Reading an Antibody Interface One Mutation at a Time: Variants Against a MarR Family Regulator

The target is a MarR family winged helix-turn-helix transcriptional regulator from unclassified Demequina.

Target sequence: MTGTDVPDEIRESLETVDGAVMSLRRFASSARPDQTAGGDRLEMSTVLVVDAVSRHGGRATVGAVATELHVVSTTATRLVDRAETAGMVTREASPDDGRRVEVLLTRRGRELDAQALDFRVERLSTLLADWDPARIARFAADLAQFAEAAEAQQRERGTR

Starting antibody Fv, with VH and VL each numbered sequentially from its own first residue: VH: EVQLVESGAEVKKPGSSVKVSCKASGGVFSYLQITWVRQAPGQGLEWVGGFLIRYGIRNYAQKFQGRVTITADESTSTAYMELTSLTSEDTAVYYCARQLIHHFGALDPWGQGTLVTVSS VL: DIQLTQSPSSLSASVGDRVTITCQASQDGDGYLNWYQQKPGKAPNLLIYDDSRLRTGVPSRFRGSGSGTDFTFTISSLQPEDIATYYCQQDDNGRLTFGQGTRLEIK

Predicted starting complex, target first:
Amino acid sequence: MTGTDVPDEIRESLETVDGAVMSLRRFASSARPDQTAGGDRLEMSTVLVVDAVSRHGGRATVGAVATELHVVSTTATRLVDRAETAGMVTREASPDDGRRVEVLLTRRGRELDAQALDFRVERLSTLLADWDPARIARFAADLAQFAEAAEAQQRERGTR
Amino acid sequence: EVQLVESGAEVKKPGSSVKVSCKASGGVFSYLQITWVRQAPGQGLEWVGGFLIRYGIRNYAQKFQGRVTITADESTSTAYMELTSLTSEDTAVYYCARQLIHHFGALDPWGQGTLVTVSS
Amino acid sequence: DIQLTQSPSSLSASVGDRVTITCQASQDGDGYLNWYQQKPGKAPNLLIYDDSRLRTGVPSRFRGSGSGTDFTFTISSLQPEDIATYYCQQDDNGRLTFGQGTRLEIK
């Protein structure tokens, strides 16, 4: 547990990154149902389904939703059912494979997605209010690169 | 600020292929959706296809299915559109554009366009 | 497939005139409508997205409105630099569709 292959000069910076990541996890994990977007658990799961479909270009399989939400297929089906009952998504047969069902956003689903995004962006703007635009751009680029590296590492481990 | 710069004009013979490049800067490439739109001389805009890079999802207009391939190289932040079996009807300016994911279909910014001329 | 039909196909107007272009969708696909300006020899440029939102930096004389299948684009006071072709466009579940364009000239 020595980290002897890590140069001393960057070790403190890496420990800072570790601590920041742990703080962000605790922040996300401490959300309560009465403090989530939309005010209850059902609305939150629907926002997450809508976001997942939106990130896939507005149409996604239930399997893609399951992957985005880190849930098993049966759970994703139930969450998509709830989002559909709420009027935020619909199901259609895939044009490429008639046996495959795709989840699409309704107009109400697109409106929910845009509103949720506006709220998240406004919150980020408040958190970074003292930063100039150039600093925000550099942070966004570095954070995205870090996230990509973490995702790539997970894929390597997942294939073993 | 995302910027898109396309490759230079090309002159091609019928039956050949063309591969147009679109280099992105000012954003995070894997988070982009790159869309290709063409415009024949004196004509309107025609969607060719798109590529949602992060998820590897490609979508092509039915007219081009089987003749078009859209790819991306993350190490160079460059998207490519390859069109095969060219005819004179493929003479057009080919634009790449960034499609805004959360604003359904809105294209901003656009590349400067690549003129592809197909003639014998 | 959704077809977008613009009216008129071309028009001439004087500086200072109010210009109106319409875009009609063949069916209501629950899509937002976007508007582009293309000046001769240049790439199209996004003016209005999500039916009525102005892109940052676009002059307020440009306005989009409408819903369902009937959409309207207006220039409140035409300027010389507004000579261009204007296109409407929708995303129909991942397939992009453009109107045929409206060529605007100054008298």
């Amino acid at each position: 547990m020595t980290g002897t292959d890590v140069p001393d000069e960057i070790r403190e910076s890496l420990e800072t990154v570790d601590g920041a990541v742990m703080s962000l996890r605790r922040f996300a994990s401490s959300a309560r149902p009465d403090q989530t977007a939309g005010g209850d658990r059902l609305e939150m799961s629907t926002v997450l389904v809508v976001d997942a479909v939106s990130r896939h270009g507005g149409r996604a399989t239930v399997g893609a939703v399951a992957t985005e939400l880190h849930v098993v297929s049966t759970t994703a089906t139930r969450l998509v059912d709830r989002a559909e009952t709420a009027g935020m998504v619909t199901r259609e047969a895939s044009p490429d494979d008639g046996r495959r069902v795709e989840v699409l956003l309704t107009r109400r689903g697109r409106e929910l997605d845009a509103q949720a995004l506006d709220f998240r962006v406004e919150r980020l703007s408040t958190l970074l209010a003292d930063w100039d635009p150039a600093r925000i751009a550099r942070f966004a680029a570095d954070l995205a690169q870090f996230a990509e590296a973490a995702e790539a590492q997970q894929r390597e481990r997942g294939t073993r | 600020e995302v910027q898109l710069v396309e490759s230079g004009a090309e002159v091609k013979k019928p039956g050949s292929s063309v591969k147009v490049s679109c280099k992105a800067s000012g954003g995070v490439f894997s988070y982009l959706q790159i869309t290709w739109v063409r415009q024949a001389p004196g004509q309107g805009l025609e969607w060719v296809g798109g590529f949602l890079i992060r998820y590897g999802i490609r979508n092509y207009a039915q007219k081009f299915q089987g003749r078009v391939t859209i790819t991306a190289d993350e190490s160079t932040s460059t998207a490519y559109m390859e069109l095969t079996s060219l005819t004179s009807e493929d003479t057009a300016v080919y634009y790449c554009a960034r499609q805004l994911i959360h604003h359904f279909g809105a294209l901003d910014p656009w590349g400067q366009g690549t003129l592809v001329t197909v003639s014998s | 497939d959704i077809q977008l039909t613009q009216s008129p196909s071309s028009l001439s107007a004087s500086v200072g005139d109010r210009v109106t272009i319409t875009c009609q969708a063949s069916q209501d696909g629950d899509g937002y409508l976007n508007w582009y300006q293309q000046k001769p020899g240049k790439a199209p440029n996004l003016l209005i997205y999500d039916d009525s939102r102005l892109r940052t930096g676009v002059p307020s004389r440009f306005r989009g409105s409408g819903s369902g299948t009937d959409f309207t684009f207006t220039i409140s006071s035409l300027q010389p630099e507004d000579i261009a072709t204007y296109y409407c466009q929708q995303d129909d579940n991942g397939r992009l569709t453009f109107g045929q364009g409206t060529r605007l000239e100054i008298k």

The structures and the binding outcomes described here were all computed; none was measured.

The first variant joined VH p.Tyr31Asn + VL p.Asp51Ser. In the starting design, which served as the first reference, VH Tyr31 in CDR-H1 packed against target Ala144, on a helix. VL Asp51 in CDR-L2 formed a salt bridge with target Arg107. Computationally, the binder carrying both mutations bound unfavorably compared with the reference, so neither was kept. The variant's placement on the target was too uncertain for new contacts to be read. A likely contributor is that serine carries no charge and cannot replace aspartate's salt bridge to Arg107.

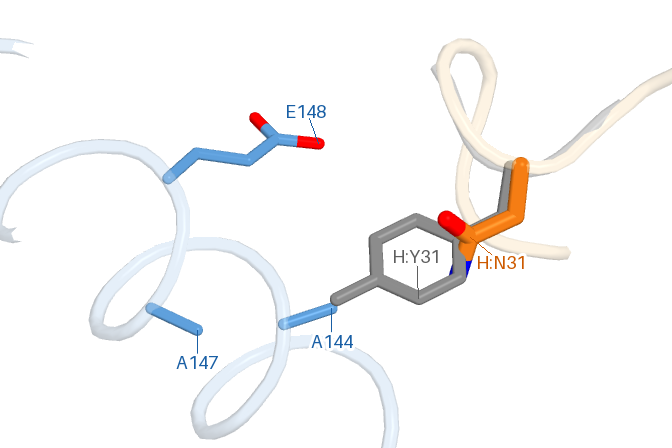
Close-up of VH p.Tyr31Asn laid onto the earlier design's pose, with the old side chain in gray, the new one in orange, and target Ala144, Ala147 and Glu148 in blue. Dashes in these pictures mark polar contacts in a single prediction; the text goes by what most predictions agree on, which may be fewer bonds.

The next variant combined VH p.Arg54Asn + VH p.His102Leu. VH Arg54, in CDR-H2, made a salt bridge with target Glu151. VH His102, in CDR-H3, hydrogen-bonded to target Ser54 and Asp113 and packed on Leu117. When the two mutations were applied together, contact with the target was predicted to weaken, and the reference stayed as it was. Again, no reliable arrangement emerged for either new residue. Both replacements gave up polar interactions, since asparagine is neutral and leucine's side chain cannot hydrogen-bond, which probably hurt.

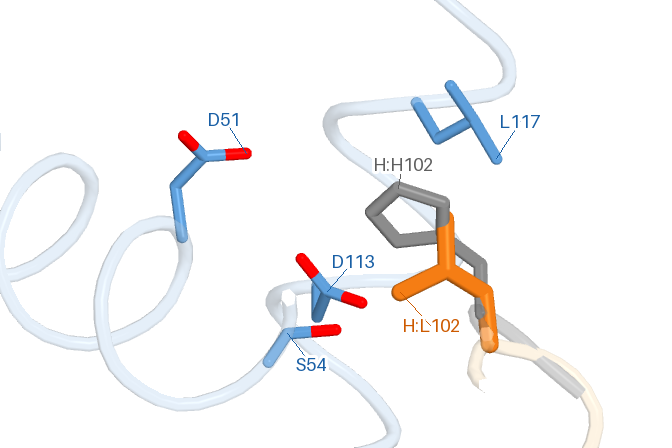
Close-up of VH p.His102Leu laid onto the earlier design's pose, with target Asp51, Ser54, Asp113 and Leu117.

Three mutations came next: VH p.Ser30Asp + VL p.Asp30Tyr + VL p.Asp51Arg. VH Ser30 in CDR-H1 hydrogen-bonded to target Glu148. VL Asp30 in CDR-L1 packed on target Arg107, while its backbone hydrogen-bonded to Arg110. VL Asp51 held its salt bridge with Arg107. The variant behaved, in prediction, as a compromised binder, and all three mutations were dropped. The new contacts could not be assigned with any confidence. Charge offers a plausible reason: the mutations set an aspartate near Glu148 and an arginine near Arg107, like facing like in both places.

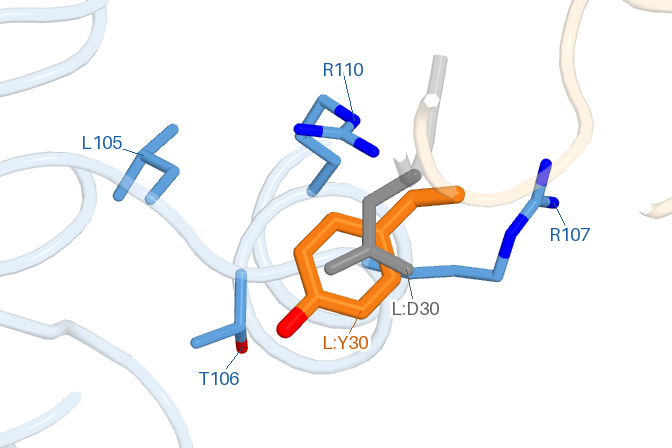
Close-up of VL p.Asp30Tyr laid onto the earlier design's pose, with target Leu105, Thr106, Arg107 and Arg110.

The fourth variant carried VH p.Phe104Ala + VL p.Asp30Asn. VH Phe104, in CDR-H3, packed on target Leu105 and Arg110. VL Asp30 had the contacts with Arg107 and Arg110 already described. The variant was predicted to bind the target better, and both mutations were carried forward in a new reference. The direct contacts do not explain this. Ala104 only grazed Arg110, and Asn30 sat lightly against Thr106, Arg107 and Arg110. Elsewhere, the backbone of VH Ile101 gained a hydrogen bond to target Ser54, which may have helped, but neither mutation can be credited separately.

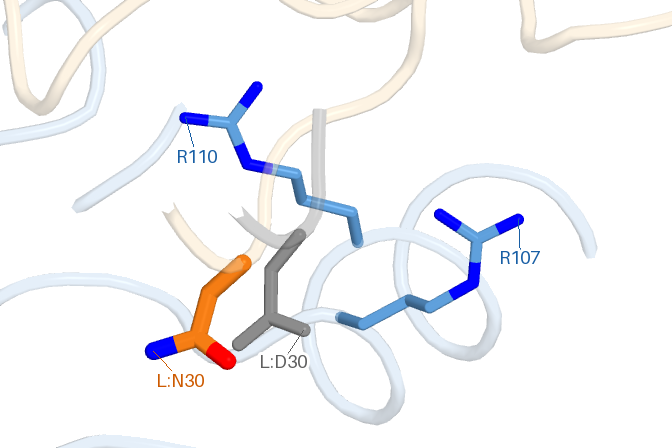
Close-up of VL p.Asp30Asn, with target Arg107 and Arg110.

The new reference was then given VL p.Tyr32Phe + VL p.Asn93Tyr. VL Tyr32 in CDR-L1 packed on target Arg107 and Arg110. VL Asn93 in CDR-L3 packed on Leu104, and its backbone hydrogen-bonded to Arg59. Computationally, the binder carrying this pair bound favorably compared with the reference, and both mutations were retained. Phe32 kept the arginine contacts and added Glu111. Tyr93 packed across Gly58, Arg59, Leu104 and Arg110, and its side chain hydrogen-bonded to the backbone of Leu105. The larger, aromatic yet polar side chain at position 93 is a reasonable explanation, though the two mutations were not separated.

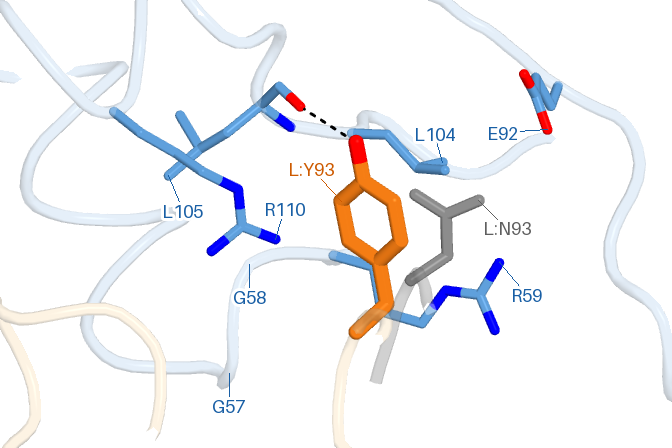
Close-up of VL p.Asn93Tyr, with target Gly57, Gly58, Arg59, Glu92, Leu104, Leu105 and Arg110.

VH p.Val28Leu + VH p.Arg54Phe followed. VH Val28, in CDR-H1, packed on target Ala141 and Ala144, two small residues on a helix. VH Arg54 still paired with Glu151. When these mutations were applied, contact with the target was predicted to weaken greatly, and the reference was left unchanged. The modelled placement was not dependable enough to describe new contacts. Phenylalanine has no charge to offer Glu151, so the lost salt bridge is one probable cause; the effect of leucine cannot be separated from it.

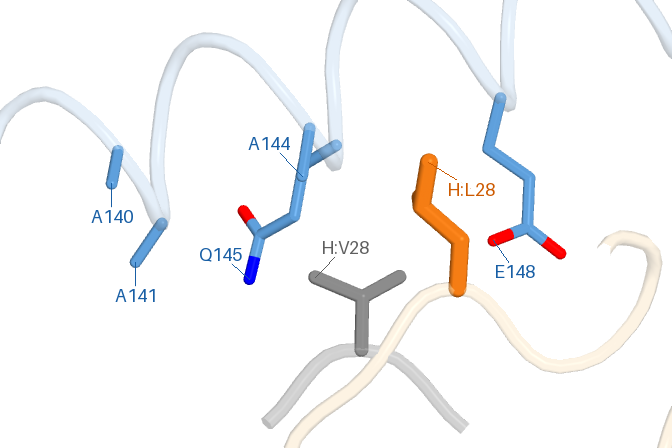
Close-up of VH p.Val28Leu, with target Ala140, Ala141, Ala144, Gln145 and Glu148.

The seventh variant paired VH p.Tyr31Asn + VH p.His102Gly. VH Tyr31 packed on target Ala144. VH His102 now packed on Arg55, Asp113 and Leu117 and hydrogen-bonded to Asp113. The variant behaved as a severely compromised binder in the predictions, and it was set aside. Its contacts could not be resolved. Glycine has no side chain with which to replace histidine's packing or its hydrogen bond, which may account for part of the loss.

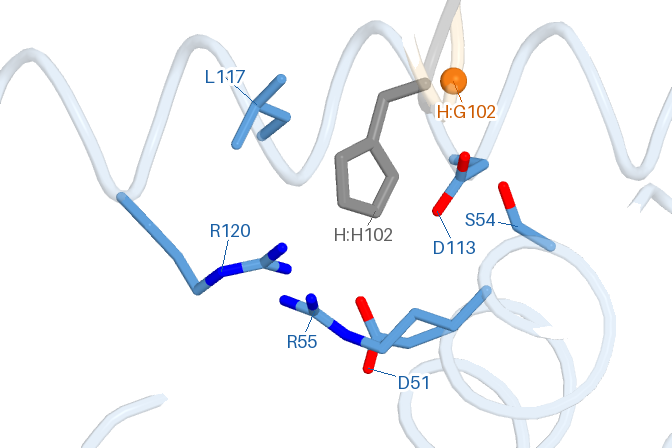
Close-up of VH p.His102Gly laid onto the earlier design's pose, with target Asp51, Ser54, Arg55, Asp113, Leu117 and Arg120.

VH p.Tyr55Leu + VL p.Gly31Asp was tried next. VH Tyr55, in CDR-H2, packed on target Arg55, His56 and Glu68 and hydrogen-bonded to Glu68. VL Gly31, in CDR-L1, used its backbone to hydrogen-bond to Arg107. This variant was predicted to bind the target far worse, and neither mutation was adopted. No trustworthy new contacts could be drawn. Leucine's side chain cannot hydrogen-bond, so the polar link to Glu68 was probably lost, but the contribution of Asp31 remains unknown.

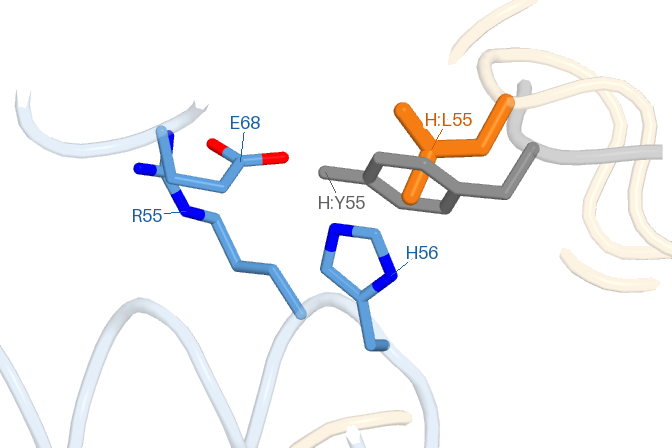
Close-up of VH p.Tyr55Leu, with target Arg55, His56 and Glu68.

Another triple variant joined VH p.Ile101Pro + VH p.Ala104Thr + VL p.Arg53Tyr. VH Ile101, in CDR-H3, packed on target Arg55 and made its backbone hydrogen bond to Ser54. VH Ala104 packed on Arg110. VL Arg53, in CDR-L2, formed a salt bridge with Asp118. Computationally, the binder carrying all three bound far less favorably than the reference, which therefore stood. None of the new residues kept a lasting contact with the target. One likely factor is that tyrosine is uncharged and cannot restore the salt bridge to Asp118.

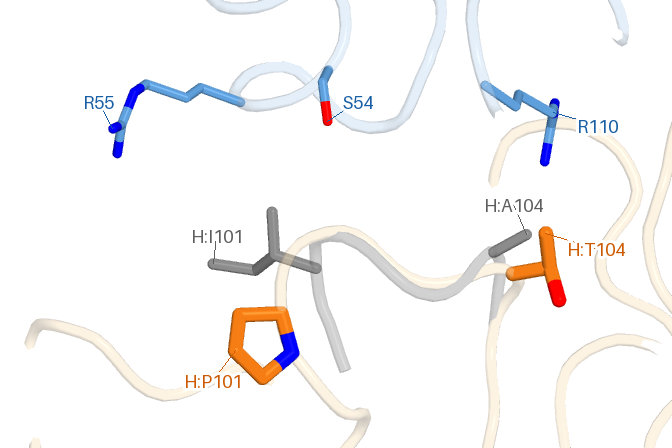
Close-up of VH p.Ile101Pro and VH p.Ala104Thr, with target Ser54, Arg55 and Arg110.

Position 104 changed again in VH p.Tyr31Thr + VH p.Ala104Leu. Tyr31 packed on target Ala144, and Ala104 on Arg110. With these mutations applied, contact with the target was predicted to persist at about the same strength, and the reference was not replaced. Thr31 held no stable contact, while Leu104 packed on Gly57. VL Asp91 gained a salt bridge with Arg110, but VH Val28 lost Ala141, VH Tyr55 lost its packing on Glu68, and VL Tyr93 lost Arg110. These gains and losses may have roughly offset one another.

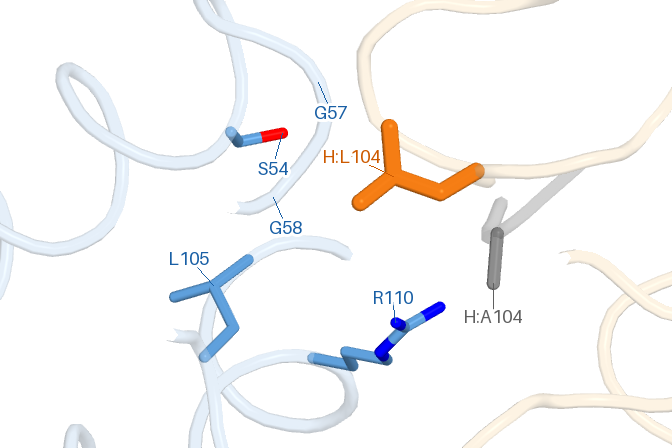
Close-up of VH p.Ala104Leu, with target Ser54, Gly57, Gly58, Leu105 and Arg110.

The next combination was VH p.Val28Ala + VL p.Asn30Pro + VL p.Tyr93Phe. Val28 packed on target Ala141 and Ala144. Asn30 packed on Arg107, and its backbone hydrogen-bonded to Arg110. Tyr93 had its broad packing and the side-chain hydrogen bond to the backbone of Leu105. The variant behaved as a badly compromised binder in prediction, and no mutation was kept. Its interface could not be modelled with confidence. Phenylalanine retains the ring but lacks tyrosine's hydroxyl, so losing the Leu105 hydrogen bond is a plausible part of the cause.

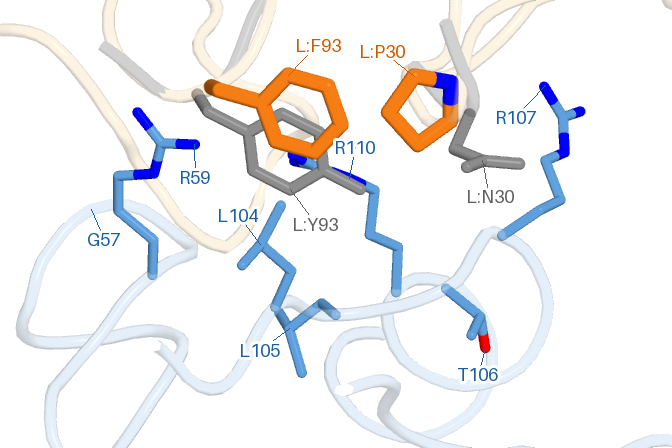
Close-up of VL p.Tyr93Phe and VL p.Asn30Pro laid onto the earlier design's pose, with target Gly57, Arg59, Leu104, Leu105, Thr106, Arg107 and Arg110.

Three heavy-chain positions changed together in VH p.Tyr31Val + VH p.Tyr55Glu + VH p.His102Phe. Tyr31 packed on target Ala144. Tyr55 touched Arg55, His56 and Glu68, with a hydrogen bond to Glu68. His102 packed on Arg55, Asp113 and Leu117 and hydrogen-bonded to Asp113. The variant was predicted to bind the target far worse, and the reference remained in place. No firm contacts could be assigned to the new residues. Putting a glutamate close to target Glu68 probably introduced repulsion, though the other two mutations may have contributed as well.

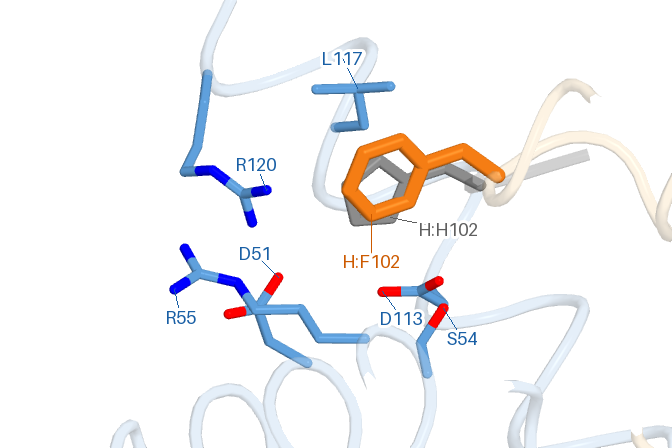
Close-up of VH p.His102Phe, with target Asp51, Ser54, Arg55, Asp113, Leu117 and Arg120.

The light chain then took VL p.Phe32Glu + VL p.Arg53Leu + VL p.Tyr93Glu. Phe32 packed on target Arg107, Arg110 and Glu111. Arg53 held its salt bridge with Asp118, and Tyr93 its packing and its hydrogen bond to Leu105. Computationally, the binder carrying these mutations bound much less favorably than the reference, and all three were discarded. Where the new side chains settled remained unclear. Leucine cannot pair with Asp118, which likely cost something, but the three effects cannot be untangled.

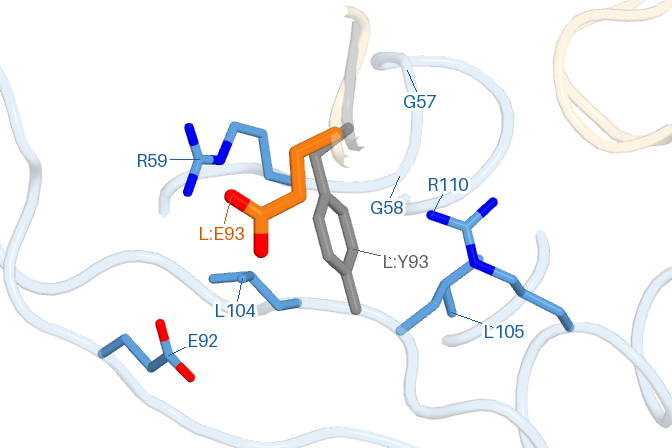
Close-up of VL p.Tyr93Glu laid onto the earlier design's pose, with target Gly57, Gly58, Arg59, Glu92, Leu104, Leu105 and Arg110.

VH p.Tyr55Ser + VH p.Ala106Val + VL p.Leu33Val came next. Tyr55 had the same contacts with target Arg55, His56 and Glu68. VH Ala106 and VL Leu33 had no stable contact with the target. When the three were applied, contact with the target was predicted to strengthen, and all were carried forward as the new reference. Ser55 made a side-chain hydrogen bond to the backbone of Arg55, while Val106 and Val33 still did not touch the target steadily. VH His103 gained packing on Ala114. The smaller serine kept a polar link, but the contacts do not show which mutation produced the gain.

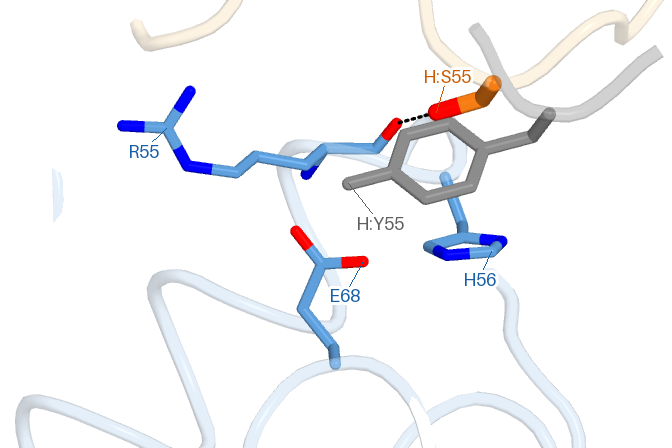
Close-up of VH p.Tyr55Ser, with target Arg55, His56 and Glu68.

The following variant carried VH p.Ser30Arg + VL p.Asn30Glu. VH Ser30 barely reached target Glu148, and the backbone of VL Asn30 hydrogen-bonded to Arg110. The variant behaved as an improved binder in prediction, and both mutations entered the reference. VH Arg30 packed on Glu148 and formed salt bridges with Glu148 and Glu151, despite lying near the like-charged Arg155. VL Glu30 kept the backbone bond to Arg110 and added a side-chain hydrogen bond to the backbone of Arg107. VH Arg54 also gained a salt bridge with Glu68. Opposite charges in the Glu148 and Glu151 region are the likeliest reason, though the pair was not split.

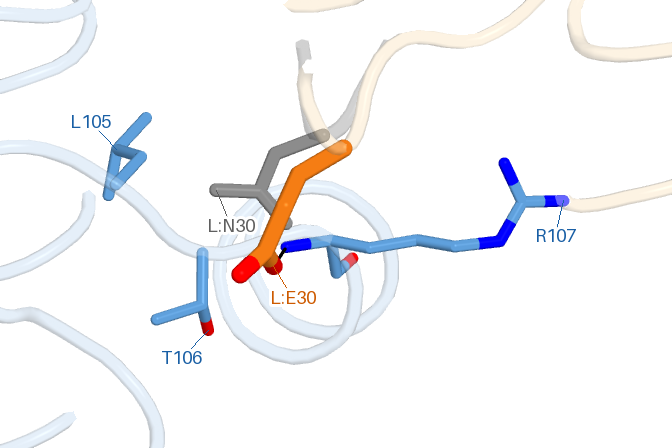
Close-up of VL p.Asn30Glu, with target Leu105, Thr106 and Arg107.

VH p.Arg30Ser + VH p.His102Gln + VL p.Glu30Asn reversed both of those mutations and altered His102 as well. Arg30 and Glu30 had the contacts just described, while His102 packed on target Arg55, Asp113 and Leu117 and hydrogen-bonded to Asp113. This variant was predicted to bind the target far worse, so the reference was kept. Ser30 hydrogen-bonded to Glu148, Gln102 packed on Asp113 and Leu117 without the hydrogen bond, and Asn30 packed on Thr106 and Arg107. A salt bridge from VL Asp91 to Arg110 appeared, but the one between VH Arg54 and Glu68 vanished. Lost salt bridges probably explain part of the drop; glutamine's share is unresolved.

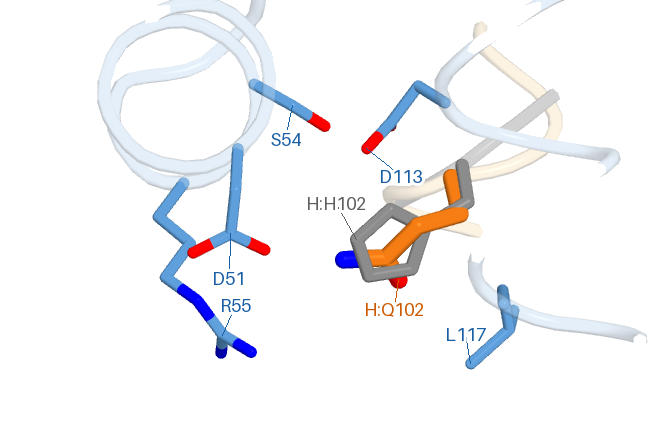
Close-up of VH p.His102Gln, with target Asp51, Ser54, Arg55, Asp113 and Leu117.

VH p.His103Ile + VL p.Arg53His was also tested on the reference. VH His103 made only slight contact with target Ala114, and VL Arg53 still bridged to Asp118. Computationally, the binder carrying both mutations bound unfavorably compared with the reference, and neither was accepted. Neither new residue held a steady contact, although VH Ile101 and His102 each gained a hydrogen bond to Ser54. Histidine is less reliably charged than arginine, so the lost salt bridge to Asp118 probably outweighed those gains.

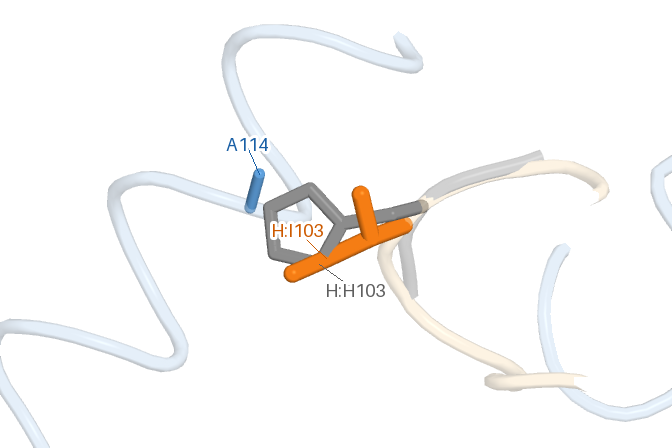
Close-up of VH p.His103Ile, with target Ala114.

The best design overall was therefore the one that gained VH p.Ser30Arg + VL p.Asn30Glu, on top of the mutations kept earlier. It was predicted to bind far better than the starting antibody, with a confidently modelled interface.

Sequence of the best design: VH: EVQLVESGAEVKKPGSSVKVSCKASGGVFRYLQITWVRQAPGQGLEWVGGFLIRSGIRNYAQKFQGRVTITADESTSTAYMELTSLTSEDTAVYYCARQLIHHAGVLDPWGQGTLVTVSS VL: DIQLTQSPSSLSASVGDRVTITCQASQDGEGFVNWYQQKPGKAPNLLIYDDSRLRTGVPSRFRGSGSGTDFTFTISSLQPEDIATYYCQQDDYGRLTFGQGTRLEIK

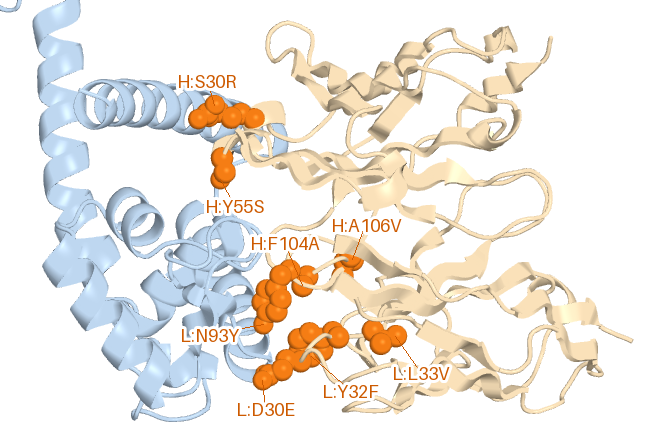
The whole complex of the best design, with the target in pale blue, the binder in pale orange, and the side chains that differ from the start shown as orange spheres.

Taken together, the predictions favor a binder that matches this target's charges. Near target Glu148 and Glu151, they favor arginine at VH 30 and VH 54; aspartate at VH 30 and neutral residues at VH 54 appeared only in weaker variants. Arginine at VL 53 suits Asp118, and tyrosine, leucine and histidine there all accompanied losses. Aspartate at VL 51 suits Arg107, where serine and arginine both fared poorly in combination.

Around target Leu104, Leu105 and Arg110, tyrosine at VL 93 is favored for both its ring and its hydroxyl, and phenylalanine at VL 32 adds aromatic packing. At VL 30, asparagine and then glutamate came with gains, while tyrosine and proline came with losses. In CDR-H3, histidine at VH 102 is best left alone, since leucine, glycine, phenylalanine and glutamine all appeared in weaker variants. VH 104 can be small: alanine came with a gain, and leucine was tolerated alongside threonine at VH 31. Tyrosine at VH 31 may therefore be less essential than its packing suggests. At VH 55, small, polar serine is favored over leucine or glutamate, and valine at VH 28 is the safer choice beside the helix alanines.

The main things to avoid are like charges placed face to face and salt bridges given up for neutral side chains. Because every variant combined mutations, these position-by-position lessons remain inferences, not isolated effects.